Engineer: The target is a xylose isomerase-like TIM barrel domain-containing protein from Petrotogaceae: MIGVTSWQVPGNYLENIKIFKDNVDFTELLVYTWNDEVKELLDKEIPEILKIMKISIHLPTDSLDNCLKAIHYFKNIDVFALTIHPFGDIKEFKKVFEEGKNLYGEKLCIENLEDGNFNKYYRAISALKPSITMDYGHLLMLEEKPDSFYRRYENLIKEIHYHGVKNSKGHTLPDENQFNVFLKFLKKFKIKLPICIELFKLEDTLSVVKKLKNV

The starting binder is a nanobody, numbered sequentially rather than by an antibody scheme: QVQLQESGGGLVQAGGSLKLSCTASGLPSDIDVLGWFRQIARKKREFVASIDLDDGTTNYLDSVKGRFIISRDDAKNTLYLQMNSLKPEDTAVYYCAASLAGVDYRNALAMAYWGQGTQVTVSS

In silico complex, binder last:
Amino acid sequence: MIGVTSWQVPGNYLENIKIFKDNVDFTELLVYTWNDEVKELLDKEIPEILKIMKISIHLPTDSLDNCLKAIHYFKNIDVFALTIHPFGDIKEFKKVFEEGKNLYGEKLCIENLEDGNFNKYYRAISALKPSITMDYGHLLMLEEKPDSFYRRYENLIKEIHYHGVKNSKGHTLPDENQFNVFLKFLKKFKIKLPICIELFKLEDTLSVVKKLKNV
Amino acid sequence: QVQLQESGGGLVQAGGSLKLSCTASGLPSDIDVLGWFRQIARKKREFVASIDLDDGTTNYLDSVKGRFIISRDDAKNTLYLQMNSLKPEDTAVYYCAASLAGVDYRNALAMAYWGQGTQVTVSS
């Protein structure tokens, strides 16, 4: 499955999805914050979205309290994965992750970020055998080896986030060399996991989707 | 940990000025744009102004262009909004926000980080 993030053009979730739905297998809904406006929009659009698209969720990035609100919102909605950033107080993060894991089991995934703090948060929850979203681009930003990360966590990895890196900045269009290295990684490990393209310009996003589907 | 904190809001008479501040800490390296949004009562958050962190390019909502000036102080990690010639229709809660690389800086739903907001009230 090859998917993309929800913000490719100006507009709401459904407007975006209608533009690219025939090019992708899933959409990761970016739910960066939580308030009445976000809830109202999701209430209106999710029934129509689910008729035309499989979805995963990117949980809020602004507070752990908002992560909890979103976690509880999606518990009765057909989503195949949820990705949470590790941040904030470690004890509070652990509580949030435990609550989400009780609701979602293996669908709740902790993501490795570009800040180098993954091991710190992972250790706090490792006894739960947490699922992982592997962000390939963040590993490149830290000059870490994706092969080593994949081998270490292999059976826990449930989704891959892919984006290029240019001048230490992520979420860029991968050049030919970066893309060929990524293809070699996918072939080497026989990856069958969902791959989400984390780019935000429709042209760039669809070009990477097309390249991945032609392999 | 990313934190955005606004200050400088308050009550001002029409034609007056205010300067808003937003202190930013813990921003990831892939944050591309800082900006200001405002929420007028029971409406959606609307884009007001943005500044690109790499090249300093600024953008403004048409209705504030020429009256509002966005700027930043890199040494203090502080974003500013100088609001001049204020009108009653500028009354809103003003929010500081941050955008990842390549995201449409005008889309409130695509902002990865938000402050708590500061109230600006312009009396006639």
């Amino acid at each position: 499955m090859i998917g993309v993030t929800s913000w490719q053009v100006p507009g709401n979730y459904l407007e975006n999805i209608k533009i690219f739905k025939d090019n992708v297998d899933f959409t990761e809904l970016l739910v960066y914050t939580w308030n009445d406006e976000v809830k109202e929009l999701l209430d209106k659009e999710i029934p129509e979205i689910l008729k035309i698209m499989k979805i995963s969720i990117h949980l809020p990035t602004d507070s752990l309290d908002n992560c909890l609100k979103a976690i509880h919102y999606f518990k009765n909605i057909d989503v195949f994965a949820l990705t949470i950033h590790p941040f904030g107080d470690i004890k509070e993060f652990k509580k949030v992750f435990e609550e989400g894991k009780n609701l979602y089991g293996e669908k709740l995934c902790i993501e490795n970020l570009e800040d180098g703090n993954f091991n710190k948060y992972y250790r706090a929850i490792s006894a739960l055998k947490p699922s992982i979203t592997m962000d390939y681009g963040h590993l490149l930003m830290l000059e870490e080896k994706p092969d080593s990360f994949y081998r270490r966590y292999e059976n826990l990895i449930k989704e891959i986030h892919y984006h290029g890196v240019k001048n230490s900045k992520g979420h860029t269009l991968p050049d030919e060399n970066q893309f060929n290295v990524f293809l070699k990684f996918l072939k080497k490990f026989k990856i069958k996991l969902p791959i989400c393209i984390e780019l935000f310009k429709l042209e760039d996003t669809l070009s990477v989707v097309k390249k991945l589907k032609n392999v | 940990q990313v934190q955005l904190q606004e200050s400088g809001g308050g009550l001002v008479q029409a034609g007056g000025s205010l300067k808003l501040s937003c202190t930013a800490s813990g921003l990831p390296s892939d944050i591309d744009v800082l900006g200001w949004f405002r929420q007028i009562a029971r409406k959606k958050r609307e884009f007001v102004a943005s500044i690109d962190l790499d090249d300093g390019t600024t953008n403004y909502l048409d209705s504030v262009k020429g009256r509002f000036i966005i700027s930043r102080d890199d040494a203090k990690n502080t974003l500013y909004l100088q609001m001049n010639s204020l009108k009653p229709e500028d009354t809103a809660v003003y929010y500081c926000a941050a955008s990842l690389a390549g995201v449409d800086y005008r889309n409130a739903l695509a902002m990865a980080y938000w402050g708590q907001g500061t109230q600006v009230t312009v009396s006639s």

Where does it sit?

Analyst: Mostly on target loops. The binder's CDR3 lies against target Trp7, Pro10, Tyr32, Thr61 and Phe200, while its CDR1 meets target Glu114, Lys169 and His171. Every structure and binding effect here is computed, not measured.

Engineer: The first trial is A101F, in CDR3. Would ordering it give me a better binder?

Analyst: Yes, a far better one, by prediction. Binder Ala101 only grazes target Lys169 and Phe200, whereas phenylalanine rests against target Trp7, Gln8, Val9 and Phe200. The ring probably fills a largely hydrophobic space that a methyl leaves open. Binder Asp104 also gains a hydrogen bond to the backbone of target Gly11. A101F is carried forward.

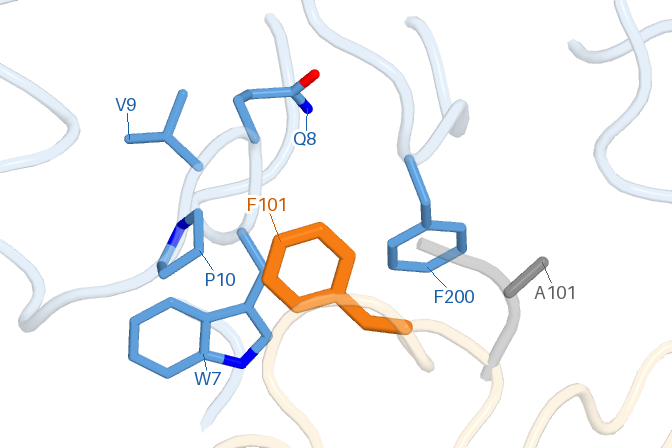
A101F, with the old side chain in gray overlaid on the new pose, the new one in orange, and target Trp7, Gln8, Val9, Pro10 and Phe200 in blue. Dashes in these pictures mark polar contacts in a single prediction; the text counts only contacts that most of the models share.

Engineer: True or false: with D104I, in CDR3, the binder falls behind the best design so far.

Analyst: True; predicted binding is far weaker. Isoleucine's side chain cannot make the aspartate's hydrogen bond to target Gly11. That is a plausible cause, but the variant has no reliable pose to confirm it.

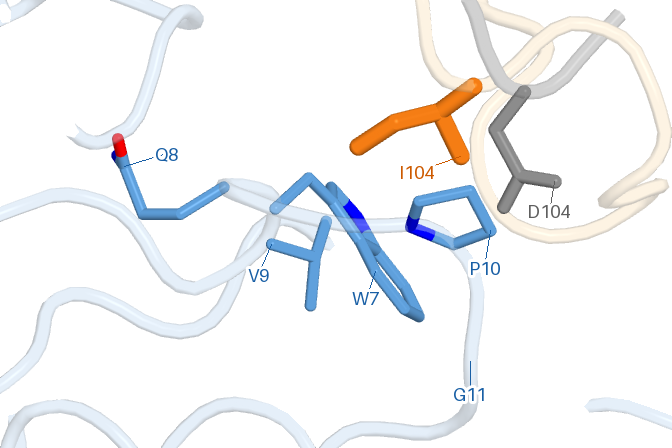
D104I beside the target stretch from Trp7 to Gly11.

Engineer: Classify F101L as affinity-enhancing, affinity-reducing or neutral.

Analyst: Strongly affinity-reducing, as modelled. Leucine keeps target Trp7 and Phe200 but loses Gln8 and Val9, and binder Asp104 loses its hydrogen bond. Being hydrophobic is apparently not enough here.

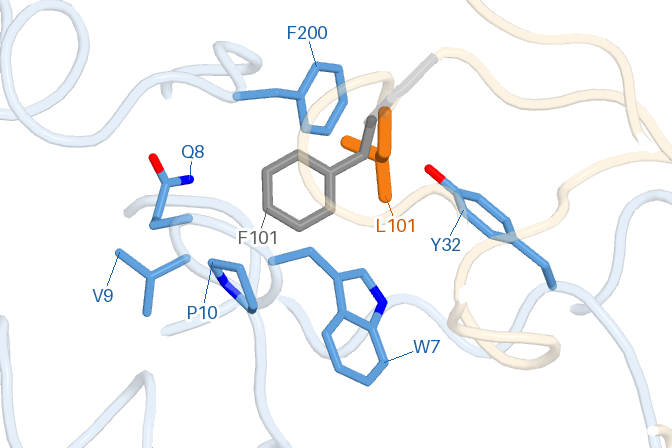
F101L among target Trp7, Gln8, Val9 and Phe200.

Engineer: Would ordering F101G improve on what I have?

Analyst: No, it is predicted to be far worse. With no side chain, glycine merely brushes target Phe200. Binder Leu100 also leaves target His171, and the bond to target Gly11 goes again.

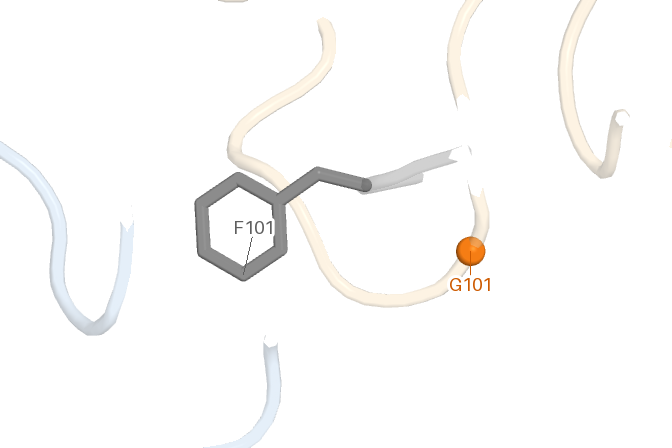
F101G, with the old binder overlaid on the new pose.

Engineer: True or false: D30E, in CDR1, weakens binding.

Analyst: False; it is expected to bind about as well. Like aspartate, glutamate touches target Lys169 and Gly170, hydrogen-bonds to target His171 and sits near the like charge of target Glu114. The extra length seems tolerated, but the mutation is not kept.

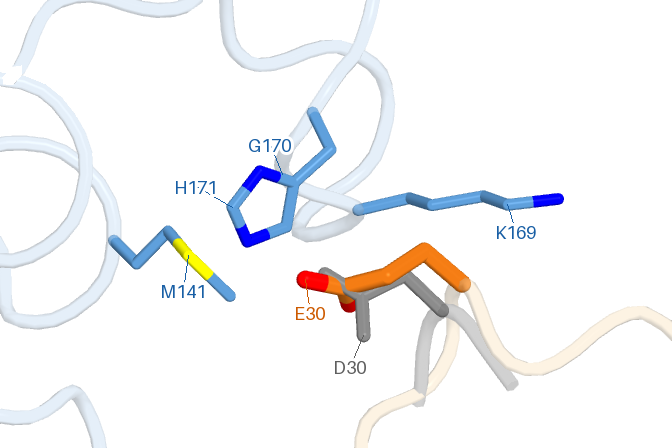
D30E near target Met141, Lys169, Gly170 and His171.

Engineer: How would you classify D30E together with Y113W, in CDR3?

Analyst: Affinity-reducing, by prediction. Either aromatic residue only skims target Thr61, but binder Glu30 now lacks the hydrogen bond to target His171. Since D30E alone is neutral, the tryptophan or the combination is the likely cause.

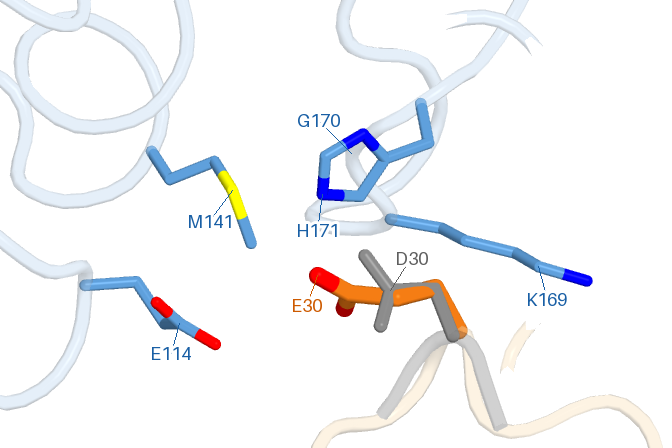
D30E, from this pair, near target Glu114, Lys169 and His171.

Engineer: Would A112P, in CDR3, give me a better binder?

Analyst: No, a worse one in the model. Proline preserves the contact with target Tyr32 and the backbone hydrogen bond to target Thr61. However, binder Phe101 leaves target Trp7, Gln8 and Val9 and touches Thr172. The rigid proline may reshape the loop, displacing a ring well away from it in sequence.

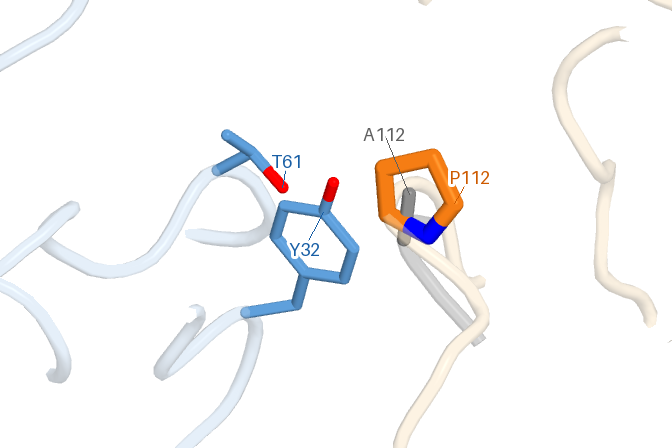
A112P beside target Tyr32 and Thr61.

Engineer: True or false: with F101S, the binder no longer matches the best design so far.

Analyst: True; it is predicted to bind far less well. Small, polar serine retains only target Phe200. Binder Val103 picks up target Val9 and Pro10, which apparently cannot make up for the ring.

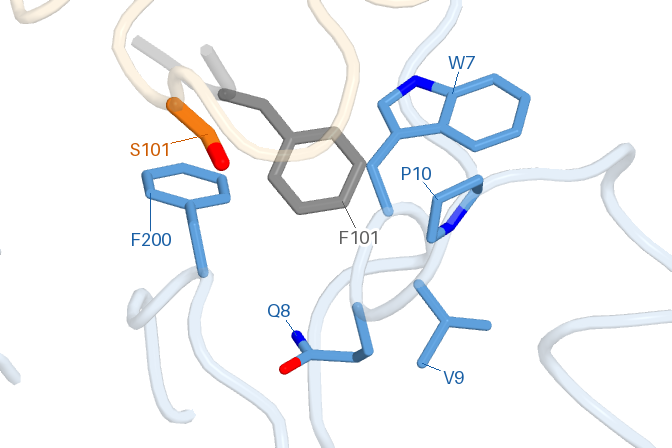
F101S with target Trp7, Gln8, Val9, Pro10 and Phe200.

Engineer: Classify the pair D32Q, in CDR1, and D54E, in CDR2.

Analyst: Roughly neutral for computed affinity, and not kept. Binder Asp32 forms a salt bridge with target Lys169, which binder Asp54 hardly reaches. Neither replacement holds a lasting contact, so that bridge looks dispensable, as ion pairs competing with water often are.

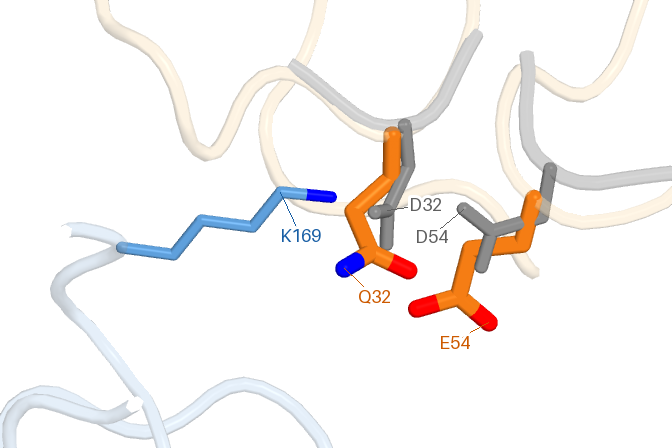
D32Q and D54E with target Lys169.

Engineer: Would ordering D30Q with F101M get me a better binder?

Analyst: No, the prediction is far worse. Glutamine replaces the like-charge pairing with target Glu114 by a hydrogen bond, while methionine, like leucine, loses target Gln8 and Val9. The missing ring probably outweighs any benefit, though this trial does not separate the mutations.

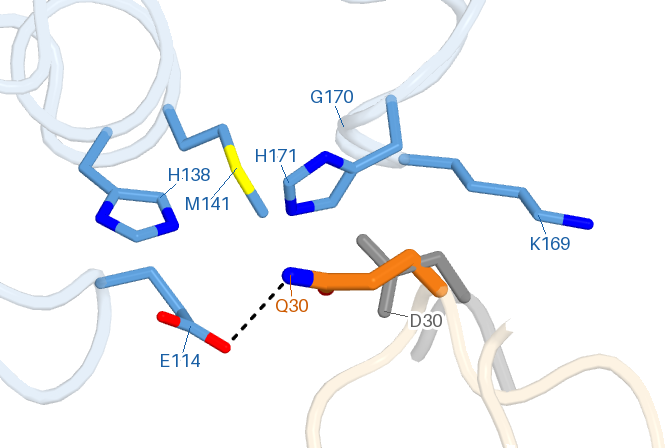
D30Q near target Glu114, Lys169 and His171.

Engineer: True or false: D54Y plus L109E, in CDR3, leaves me with weaker binding.

Analyst: True, far weaker as computed, and no dependable pose emerges. Binder Leu109 lies against target Trp7 and Val38, nonpolar neighbors that should suit a carboxylate poorly. The bulky tyrosine could also contribute.

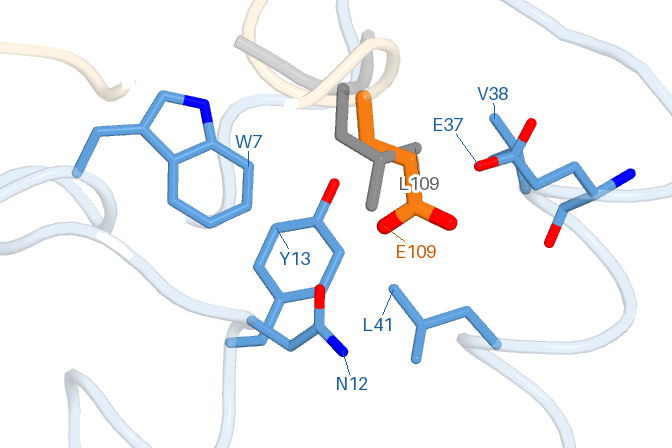
L109E overlaid on the earlier pose, near target Trp7, Glu37, Val38 and Leu41.

Engineer: Is F101S with D104W affinity-enhancing, affinity-reducing or neutral?

Analyst: Strongly affinity-reducing, by prediction. Serine again keeps only target Phe200. Tryptophan spreads over target Trp7 through Pro10 but lacks the aspartate's bond to target Gly11. An aromatic ring at binder position 104 does not appear to replace one at 101.

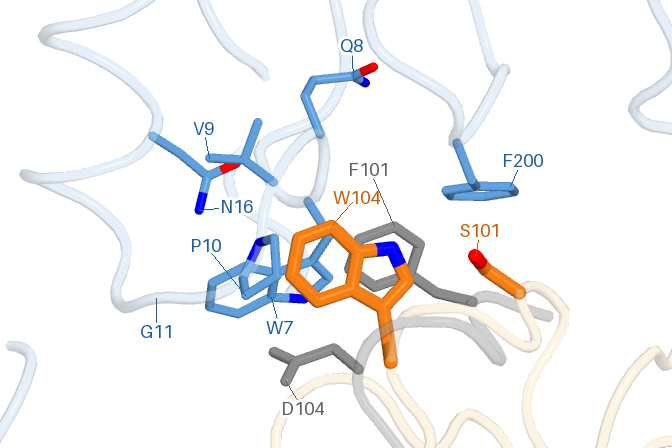
F101S and D104W with target Trp7 through Gly11 and Phe200.

Engineer: Would I get a better binder by ordering D30E with D54Y?

Analyst: No, it is expected to be far worse, and it cannot be placed reliably on the target. D30E alone is neutral, which casts suspicion on the tyrosine. Binder Asp54 scarcely meets target Lys169, so its contacts do not explain the drop.

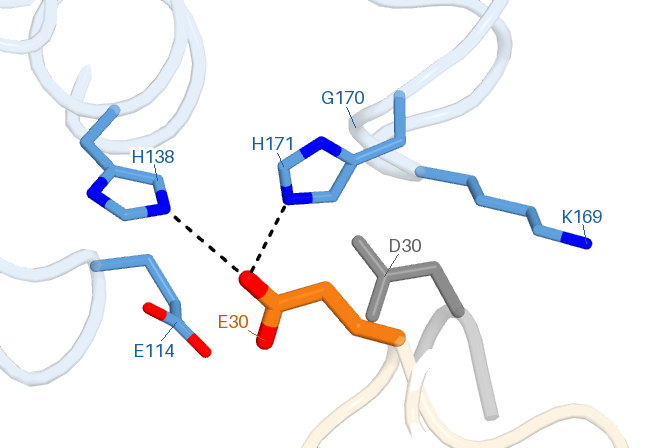
D30E with target Glu114, His138, Lys169, Gly170 and His171.

Engineer: True or false: with L100I and F101A, both in CDR3, the design binds less well.

Analyst: True, far less well in the model, with an uncertain pose. Alanine removes the ring, probably reason enough. Branching closer to the backbone might also disturb the fit binder Leu100 has against target His171 and Phe200, but that effect is not isolated.

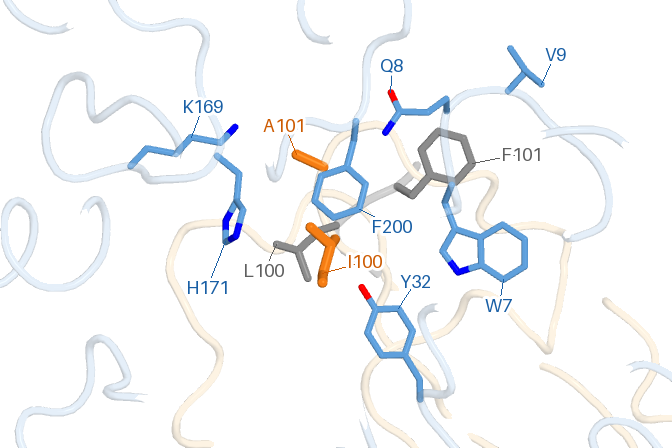
L100I and F101A overlaid on the earlier pose, near target Trp7, His171 and Phe200.

Engineer: Classify R106D with A110V, both in CDR3.

Analyst: Affinity-enhancing, by prediction, and both are carried forward. Valine settles against target Trp7, which alanine only grazes. Binder Phe101 and Val103 gain target Pro10, although binder Leu109 loses target Val38. Binder position 106 has no stable contact before or after its charge reversal. Snugger hydrophobic packing is a plausible reason, but neither mutation can take the credit alone.

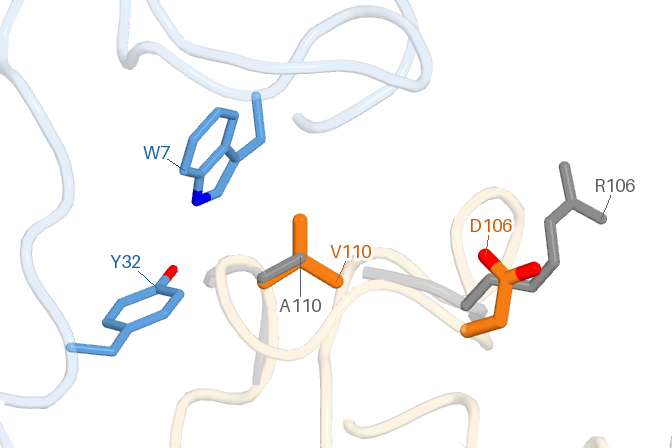
R106D and A110V with target Trp7 and Tyr32.

Engineer: Would ordering F101A with V110A improve on that design?

Analyst: No, modelled binding is far worse. Binder Ala110 still touches target Trp7, but binder Ala101 keeps only target Phe200, giving up Trp7 through Pro10. That loss probably dominates.

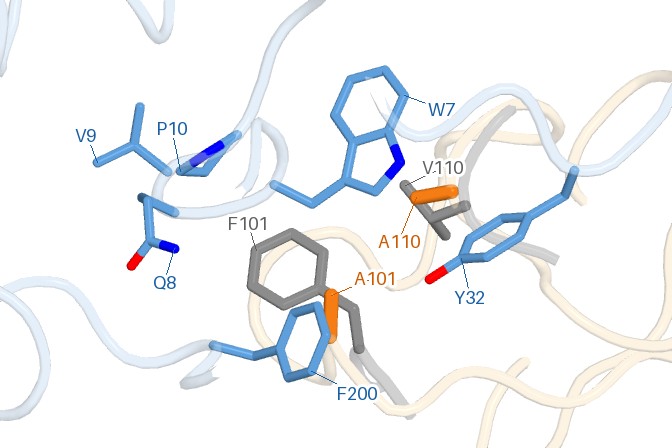
F101A and V110A among target Trp7 through Pro10, Tyr32 and Phe200.

Engineer: True or false: with N107Y, in CDR3, binding falls short of the best design so far.

Analyst: True; it is predicted to fall far short. Tyrosine leans on target Pro10 and Gly11 but gives up the asparagine's hydrogen bond to the Gly11 backbone. The pose shifts, and binder Ser29 and Asp30 lose target Ser168 and Lys169, respectively. This spot seems to suit a small polar group better than a bulky ring.

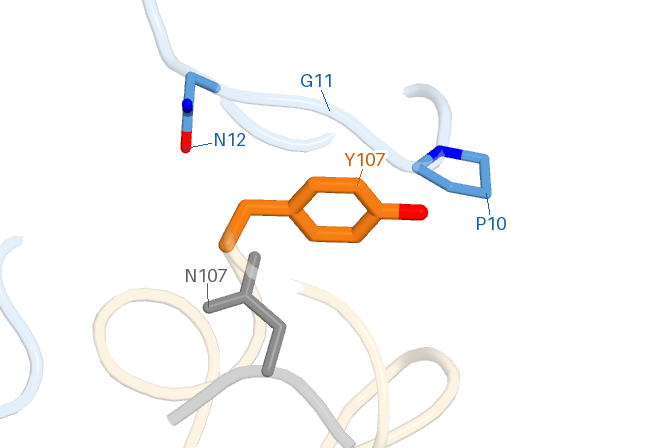
N107Y near target Pro10, Gly11 and Asn12, with the old binder overlaid on the new pose.

Engineer: Which design is best overall?

Analyst: The one carrying A101F, R106D and A110V. It is predicted to bind far better than the start, with a confidently modelled interface: QVQLQESGGGLVQAGGSLKLSCTASGLPSDIDVLGWFRQIARKKREFVASIDLDDGTTNYLDSVKGRFIISRDDAKNTLYLQMNSLKPEDTAVYYCAASLFGVDYDNALVMAYWGQGTQVTVSS

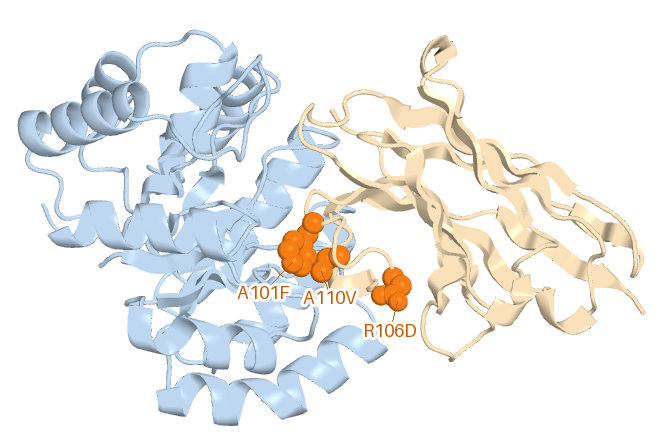
The final complex, with the target pale blue, the binder pale orange, and the A101F, R106D and A110V side chains as orange spheres.

Engineer: What does this target want from a binder?

Analyst: Above all, the predictions favor phenylalanine at binder position 101, spanning target Trp7 through Pro10 and Phe200. Around it they favor nonpolar side chains: binder Leu100 on target His171 and Phe200, and binder Leu109 and Val110 on target Trp7, with the valine supported only alongside binder Asp106.

They also favor short polar residues at binder positions 104 and 107, hydrogen-bonded to the backbone of target Gly11. Either aspartate or glutamate at binder position 30 can engage target His171, while the salt bridge to target Lys169 appears optional.

In the binder, they argue against small or nonaromatic residues at 101, isoleucine at 104, tyrosine at 107 and proline at 112. Tyr54, Glu109 and Trp113 also look unfavorable, though each appears only alongside another mutation.